The target is the sulfur carrier subunit of molybdopterin synthase from Chloroflexota, a small protein that delivers sulfur during molybdenum cofactor synthesis.

Target sequence: MDDHINLTVEFYGTSRQAADTSQLNIEIPSDNSVLWSDITTTLLEKLPGLAGKVIEVGSGCLVSSYAINLNGRHFINQEKTAFKDGDVLIIVPSMAGG

The starting design is a helical minibinder of 80 residues: SLRARVASATTEVGQRIVNVLREARANPNVDSDWYEAQVEKLRVELIAELKAKKTPRGKIDVLNEKYAKLEGLMAEILAN

Predicted complex (target, then binder):
């Protein structure tokens, strides 16, 4: 546990209400990168209100009415992303429609 | 293709919304007038771009409908 990756998760809209906070800084033991499943494990531990509302219980998938923007720069498929130290995950209600 | 250009414009709208939301959270002086001005500016710019690319009217109308939902969503987010 000598190396940690520090991430910030920002919550907007109904995800902020479920989290009962506007953001959370998290530390995950790793020496280079972490996966979405590592992040959701920590999020559900610290913010249990996300369970079933923002993060599906069991599967750990992001509820489909949300999207993640990375570092304020682009939307991602979090299931295919390796997150690095200093990354900011911005959870917003999904605007995708077409 | 035209479909790809409309999808790209929708993604750009989403990105600009994220930027507005983060700016609004960071600035305690944001009010509804500032917020509505940002959304209207975005709407005008994207409609003008789509018209310049001769996008069919029906697809422009779909984007306008998404902007109406967006205004409601952003107002709700700012209130919380």
């Amino acid at each position: 546990m000598d190396d940690h990756i520090n991430l910030t998760v920002e919550f907007y809209g109904t995800s902020r209400q479920a989290a009962d906070t506007s953001q959370l800084n998290i530390e995950i033991p790793s020496d280079n990168s972490v996966l979405w499943s590592d992040i959701t494990t920590t999020l559900l531990e610290k913010l249990p209100g996300l369970a079933g509302k923002v993060i599906e219980v069991g599967s750990g998938c992001l509820v489909s009415s949300y999207a993640i923007n990375l570092n304020g720069r682009h939307f991602i498929n979090q299931e295919k992303t390796a997150f690095k130290d200093g990354d900011v995950l911005i959870i917003v209600p999904s605007m995708a429609g077409g | 293709s035209l479909r790809a250009r409309v999808a790209s414009a929708t993604t750009e709208v989403g990105q600009r919304i994220v930027n507005v939301l983060r700016e609004a959270r960071a600035n305690p002086n944001v009010d509804s007038d500032w917020y509505e001005a940002q959304v209207e500016k975005l709407r005008v710019e994207l409609i003008a771009e789509l018209k310049a690319k001769k996008t069919p009217r029906g697809k422009i109308d779909v984007l306008n409908e998404k902007y109406a939902k967006l205004e409601g969503l952003m107002a709700e987010i700012l209130a919380n």

The site is a face of strands carrying the target's E10, Y12, N69, F75, I90 and V92, bordered by R16 in a helix and M95 in the tail. All structures and effects described here come from computation and may not reflect real binding.

## Step 1: V18Y

The binder's V18, in helix 1, rests against the target's N69, F75, I90 and V92. In the prediction, V18Y appears to compromise binding. The model can no longer place the binder reliably, probably because tyrosine is too bulky for this mostly hydrophobic patch.

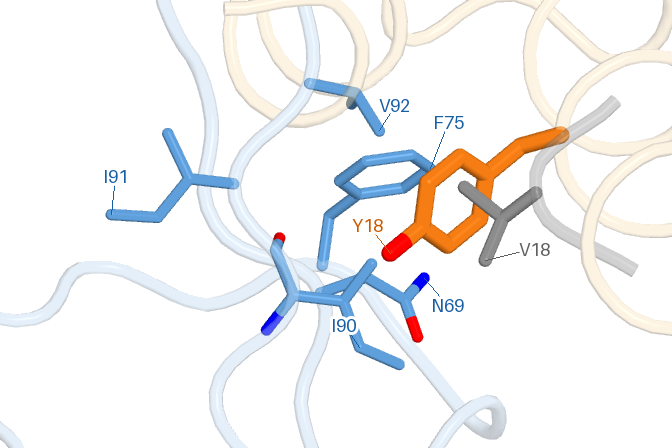
V18Y overlaid on the earlier pose near target N69, F75, I90 and V92, with the old side chain gray, the new one orange and target residues blue. Only one of the repeated predictions is pictured each time, with dashes for its possible hydrogen bonds; the discussion ignores those that don't recur across predictions.

## Step 2: V18L

The same valine, beside the target's F75 and I90, becomes leucine. V18L likely makes a poorer binder than the running best, again with no dependable pose. Leucine is hydrophobic too, but longer and differently branched, so shape seems to matter here.

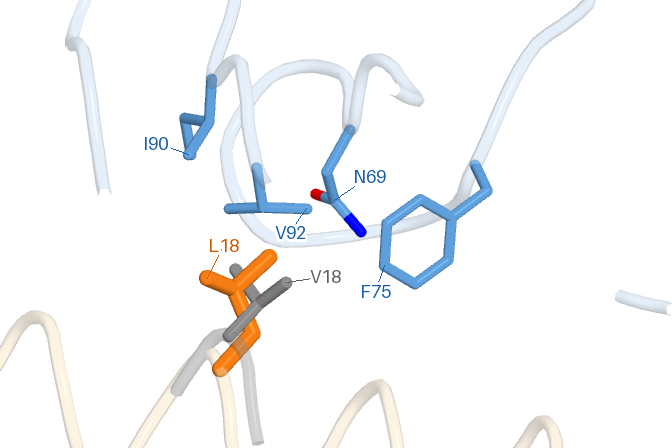
V18L beside target N69, F75, I90 and V92.

## Step 3: Q15N+V18T+R22H

Alongside V18, two more helix 1 residues change. Q15 hydrogen bonds to the target's N69 and the backbone of G72 and H74, while R22 forms a salt bridge with target E10 and lies against Y12 and I90. This binder is predicted to be a weaker hit than the running best, and its placement is uncertain. Shorter reach, added polarity or lost charge could each be responsible.

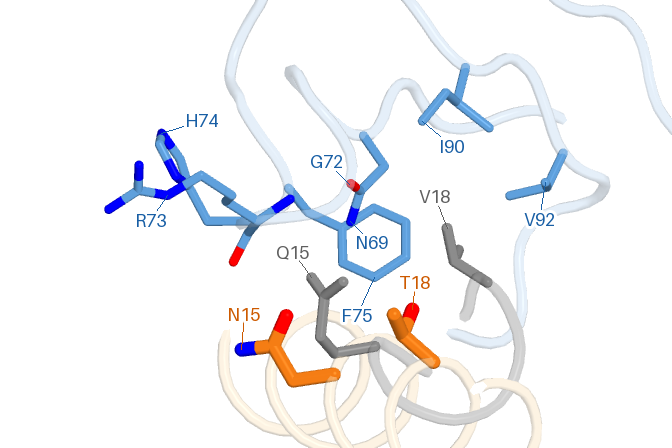
V18T and Q15N overlaid on the earlier pose near target N69, G72, H74 and F75.

## Step 4: Q15L+R25K+E76R

The binder's Q15 bonds to target N69, its R25 hydrogen bonds to the backbone of target F11 and S22, and its E76 has no steady partner. With Q15L+R25K+E76R, the modelled hold on the target loosens. No clear pose emerges. Leucine's side chain cannot hydrogen bond and lysine offers fewer donors than arginine, but the effects cannot be separated.

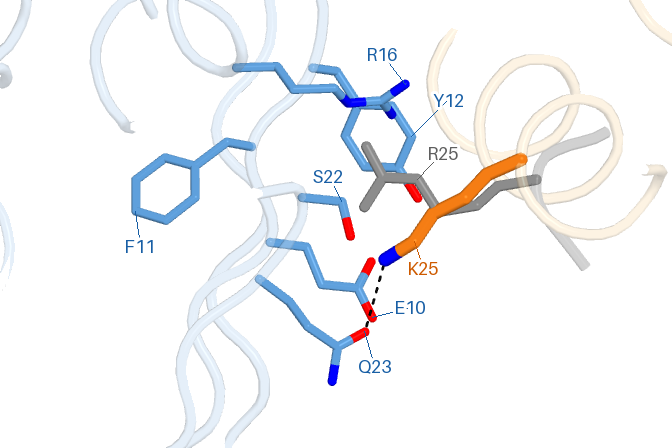
R25K near target F11, Y12, R16 and S22.

## Step 5: L70Y+L73R+N80Q

In binder helix 3, L70 touches the target's M95 and L73 touches P93 and M95; the terminal N80 only grazes target R16. Together, the replacements are expected to hurt binding, and the pose becomes unreliable. Polar groups may suit this greasy patch poorly, though no single replacement can be blamed.

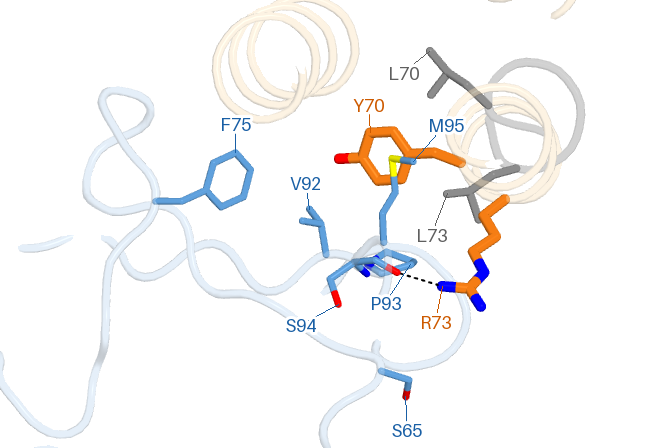
L73R and L70Y near target V92, P93 and M95.

## Step 6: R22Y

The binder's R22, which pairs with target E10, now changes alone. Predicted binding after R22Y is reduced, tentatively. The model settles on no pose, plausibly because tyrosine offers a surface for packing but no positive charge for E10.

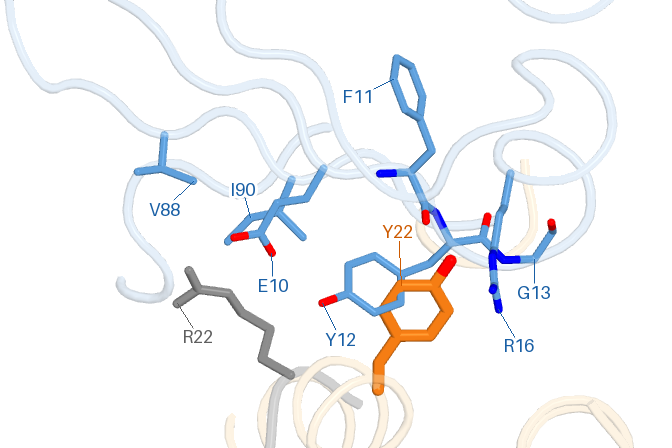
R22Y overlaid on the earlier pose near target E10, Y12 and I90.

## Step 7: V39A

V39, in binder helix 2, makes no steady contact with the target. By the model's estimate, V39A appears to boost binding, and it joins the running best. Alanine makes no steady contact either, but the binder's I77 now meets target Y12. The smaller side chain may let the helices settle differently.

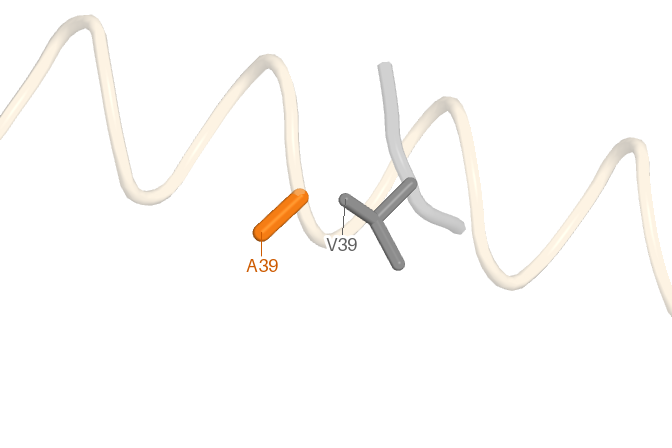
V39A, with no target residue close enough to draw.

## Step 8: Q15Y+R22I+L73A

These replacements affect the binder's Q15, bonded to target N69, its R22, paired with E10, and its L73, resting on P93. The computed result is likely a far poorer binder than the running best, with no trustworthy placement. Losing the salt bridge may contribute, but the other changes confound that reading.

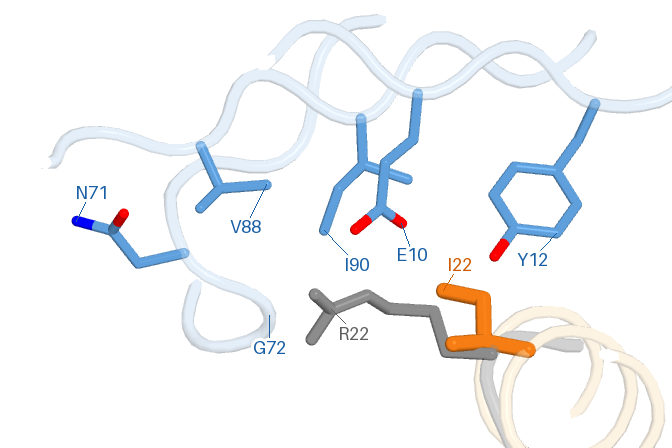
R22I overlaid on the earlier pose near target E10, Y12 and I90.

## Step 9: L21F

L21, in binder helix 1, leans on the target's Y12. The binder with L21F is a weaker predicted hit than the running best. Phenylalanine keeps Y12 and also reaches target V92, so the contacts do not explain the decline. Touching more of the target need not mean fitting it better.

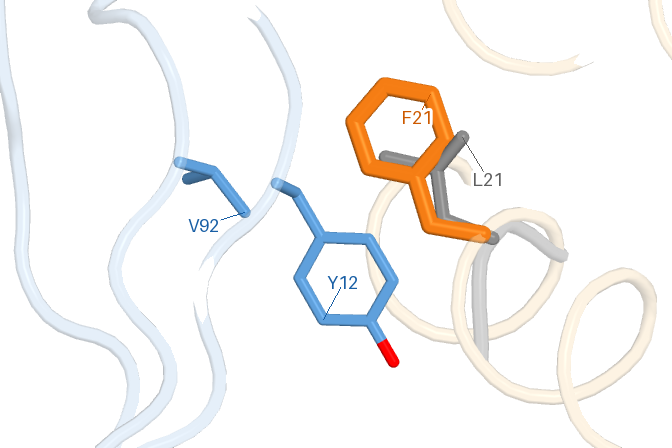
L21F beside target Y12 and V92.

## Step 10: G14V+R22N+R25I

The binder's G14 brushes target F75 and M95, while R22 and R25 make their polar links to target E10 and the F11 and S22 backbone. With G14V+R22N+R25I, the predicted hold loosens sharply, and the pose is left in doubt. Removing both arginines is a plausible cause, though valine could also crowd the interface.

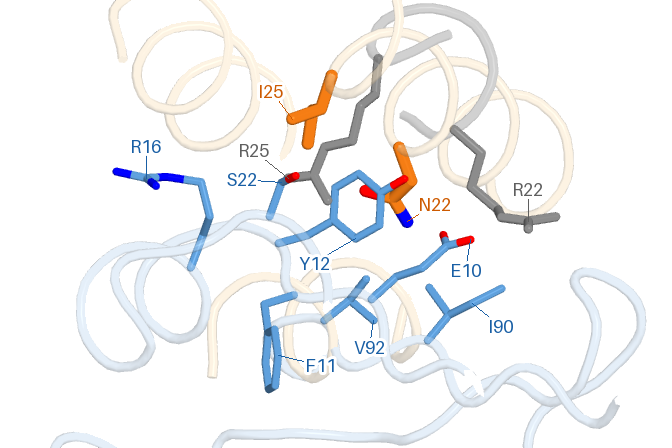
R22N and R25I overlaid on the earlier pose near target E10, F11, Y12 and S22.

## Step 11: R22Q

Consider R22Q, at the binder's salt bridge to target E10. It is expected to hurt binding badly, and no reliable complex results. Glutamine can hydrogen bond but is shorter and neutral, which suggests that polarity alone is not enough.

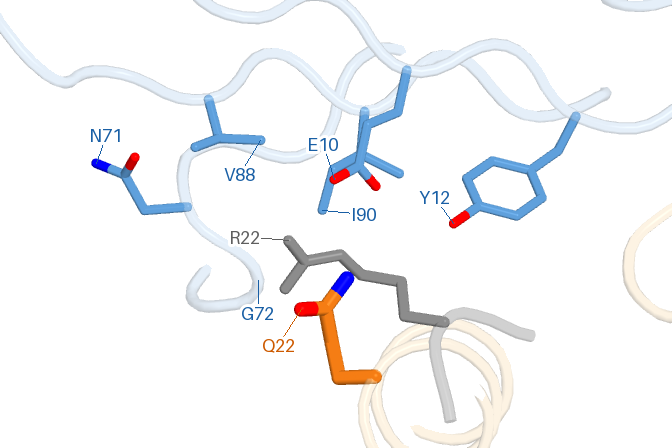
R22Q near target E10, Y12 and I90.

## Step 12: R22V

Besides pairing with E10, the binder's R22 lays its long side chain against target Y12 and I90. Modelled binding after R22V is tentatively much reduced, with no settled pose. Like every replacement tried here, valine lacks arginine's combination of reach and dependable positive charge, the likely common problem.

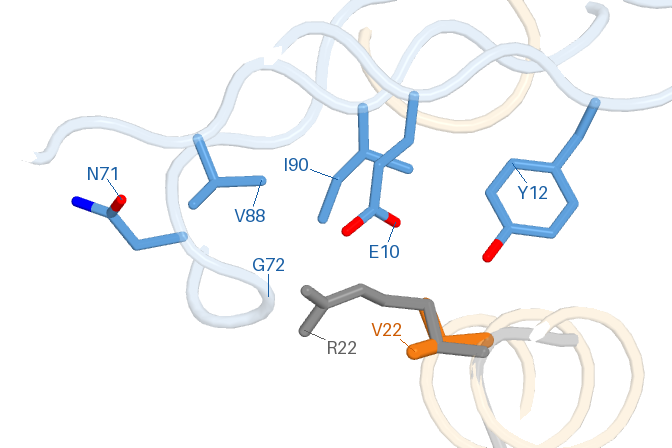
R22V overlaid on the earlier pose near target E10, Y12 and I90.

## Step 13: I77Y

I77, in binder helix 3, touches the target's Y12. In the prediction, I77Y appears neutral, and it is not kept. Tyrosine contacts target Y12, G13 and P93, while the binder's L73 loses P93, so gain and loss may cancel.

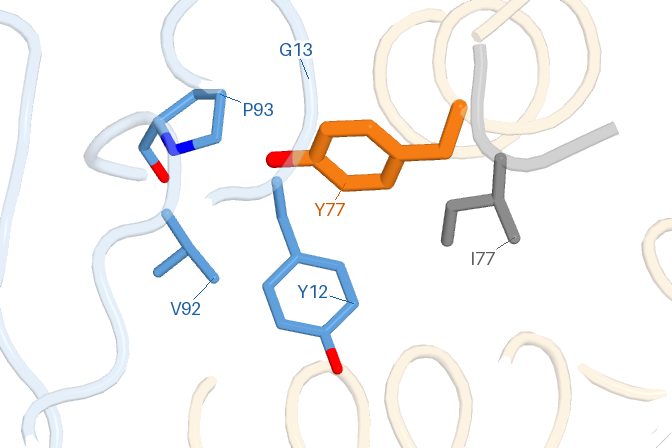
I77Y near target Y12, G13 and P93, with the old binder overlaid on the new pose.

## Step 14: R25A

The binder's R25 bonds to the backbone of target F11 and S22 and lies against Y12. R25A is computed to make a likely much poorer binder than the running best. The placement becomes uncertain, probably because a methyl group can neither supply those hydrogen bonds nor reach as far.

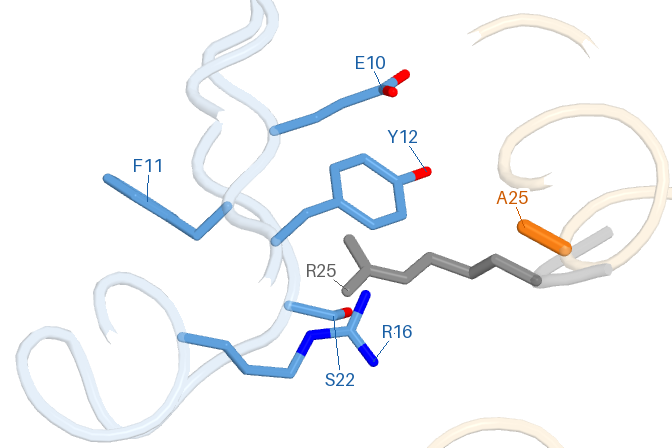
R25A near target F11, Y12 and S22.

## Step 15: R3P+R5E+K53S

R3 and R5 sit early in binder helix 1 and K53 in a loop, none in steady contact with the target. This binder is predicted to be a far stronger hit than the running best, and all three replacements carry forward.

The new residues make no steady contact either, but the pose shifts. Binder D33 gains a salt bridge to target R16, binder E36 meets Y12 and binder V13 meets M95. Meanwhile, binder R22, L70 and L73 lose touch with target Y12, M95 and P93, respectively. Reduced positive charge or an altered start to the helix might favor this arrangement, but no replacement can be credited alone.

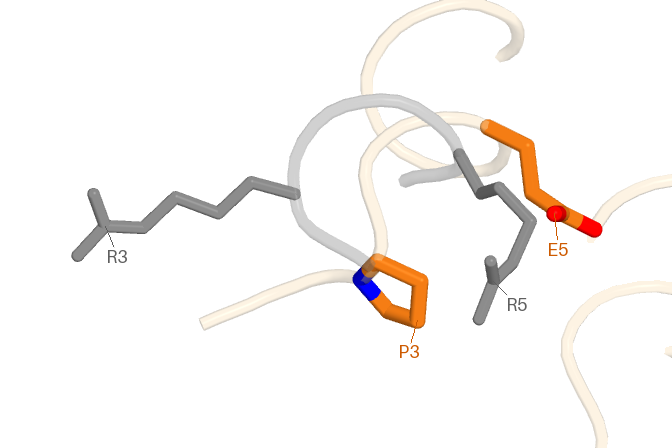
R3P and R5E, with the old binder overlaid on the new pose and no target residue close enough to draw.

## Step 16: G14A

G14, in binder helix 1, only skims the target's F75 and M95. With G14A, the modelled hold is essentially unchanged, so glycine stays. The added methyl nestles against both residues, suggesting room for a small side chain but little reward.

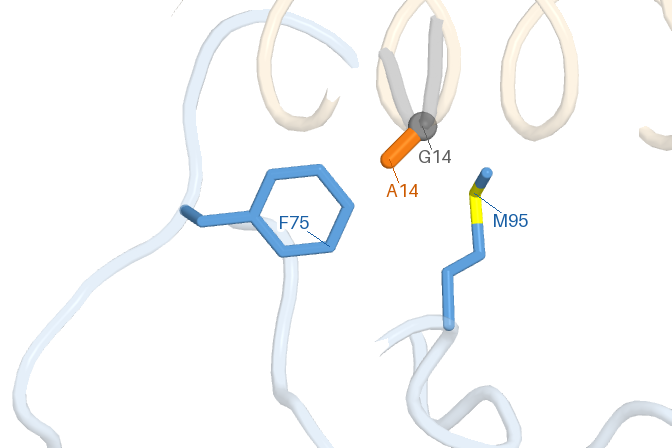
G14A beside target F75 and M95.

## Step 17: Y67K

Next comes Y67K, in binder helix 3, where the tyrosine has no steady target partner. It is predicted to help binding and enters the running best. Lysine has no such partner either, but binder R22 regains target Y12, and binder R43 meets M95 as V13 leaves it. The effect seems indirect, perhaps a small adjustment among the helices.

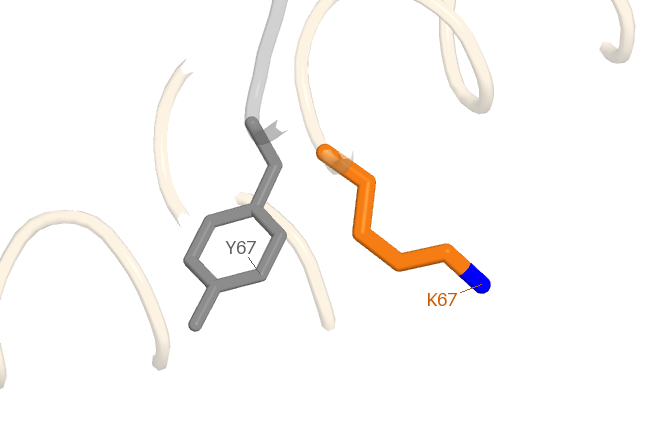
Y67K, with the old binder overlaid on the new pose and no target residue close enough to draw.

## Step 18: I47L

I47, in binder helix 2, lies just within reach of target S94. Expected binding after I47L is unchanged, tentatively, and isoleucine is retained. Leucine rests on target M95, but another contact with the tail apparently adds little.

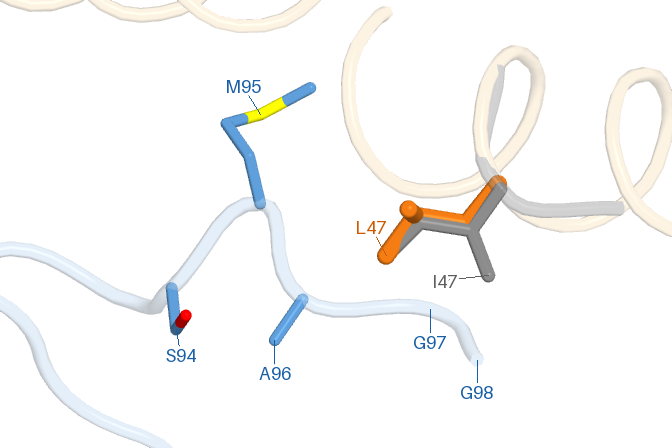
I47L near target S94 and M95.

## Step 19: R25Y

The binder's R25 bonds to the target's F11 and S22 backbone, but also sits near the like-charged target R16. In the model, R25Y appears to compromise binding severely. Tyrosine touches Y12 and hydrogen bonds to R16, and binder E36 trades its Y12 contact for a bond to the target's G13 backbone. However, the bonds to F11 and S22 disappear, as does binder D33's salt bridge to R16. As with alanine, losing those backbone bonds probably matters, here more than relieving the repulsion.

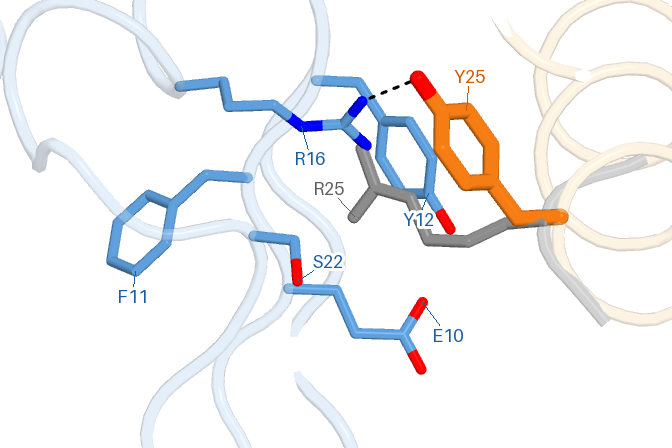
R25Y near target F11, Y12, R16 and S22.

## What this target wants

The best design combines R3P+R5E+V39A+K53S+Y67K. It has a confidently modelled interface and is predicted to bind far better than the start.

Final sequence: SLPAEVASATTEVGQRIVNVLREARANPNVDSDWYEAQAEKLRVELIAELKASKTPRGKIDVLNEKKAKLEGLMAEILAN

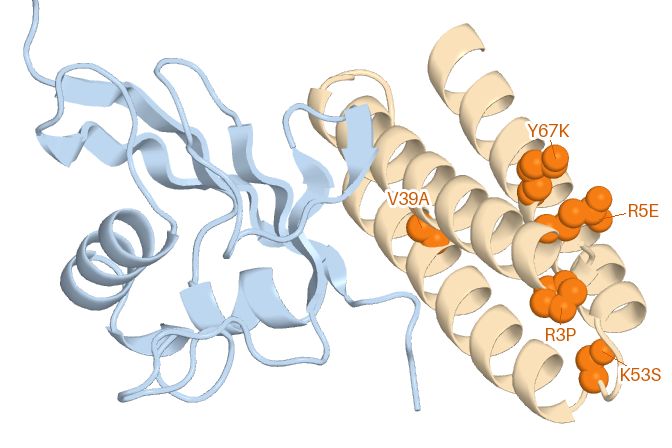
The final complex, with the target pale blue, the binder pale orange and side chains that differ from the start as orange spheres.

The predictions favor keeping the contact face of binder helix 1. Position 18 suits a compact valine against target F75, I90 and V92. Position 22 calls for arginine to reach E10, and position 25 for arginine to bond to the F11 and S22 backbone. Binder L21 covers Y12, I17 touches M95, and Q15 bonds to N69 and the nearby backbone, although Q15 was never changed alone.

Helix 2 completes the modelled interface, with acidic D33 and E36 pairing with target R16, and R43 and L46 meeting M95. These positions were not tested directly.

The predictions argue against enlarging binder positions 18 or 21 and against giving up either arginine at 22 or 25. Extra packing at 14, 47 or 77 brings no clear benefit. Every computed gain comes from positions without steady target contact, so the predictions favor preserving the central contacts while adjusting the scaffold around them.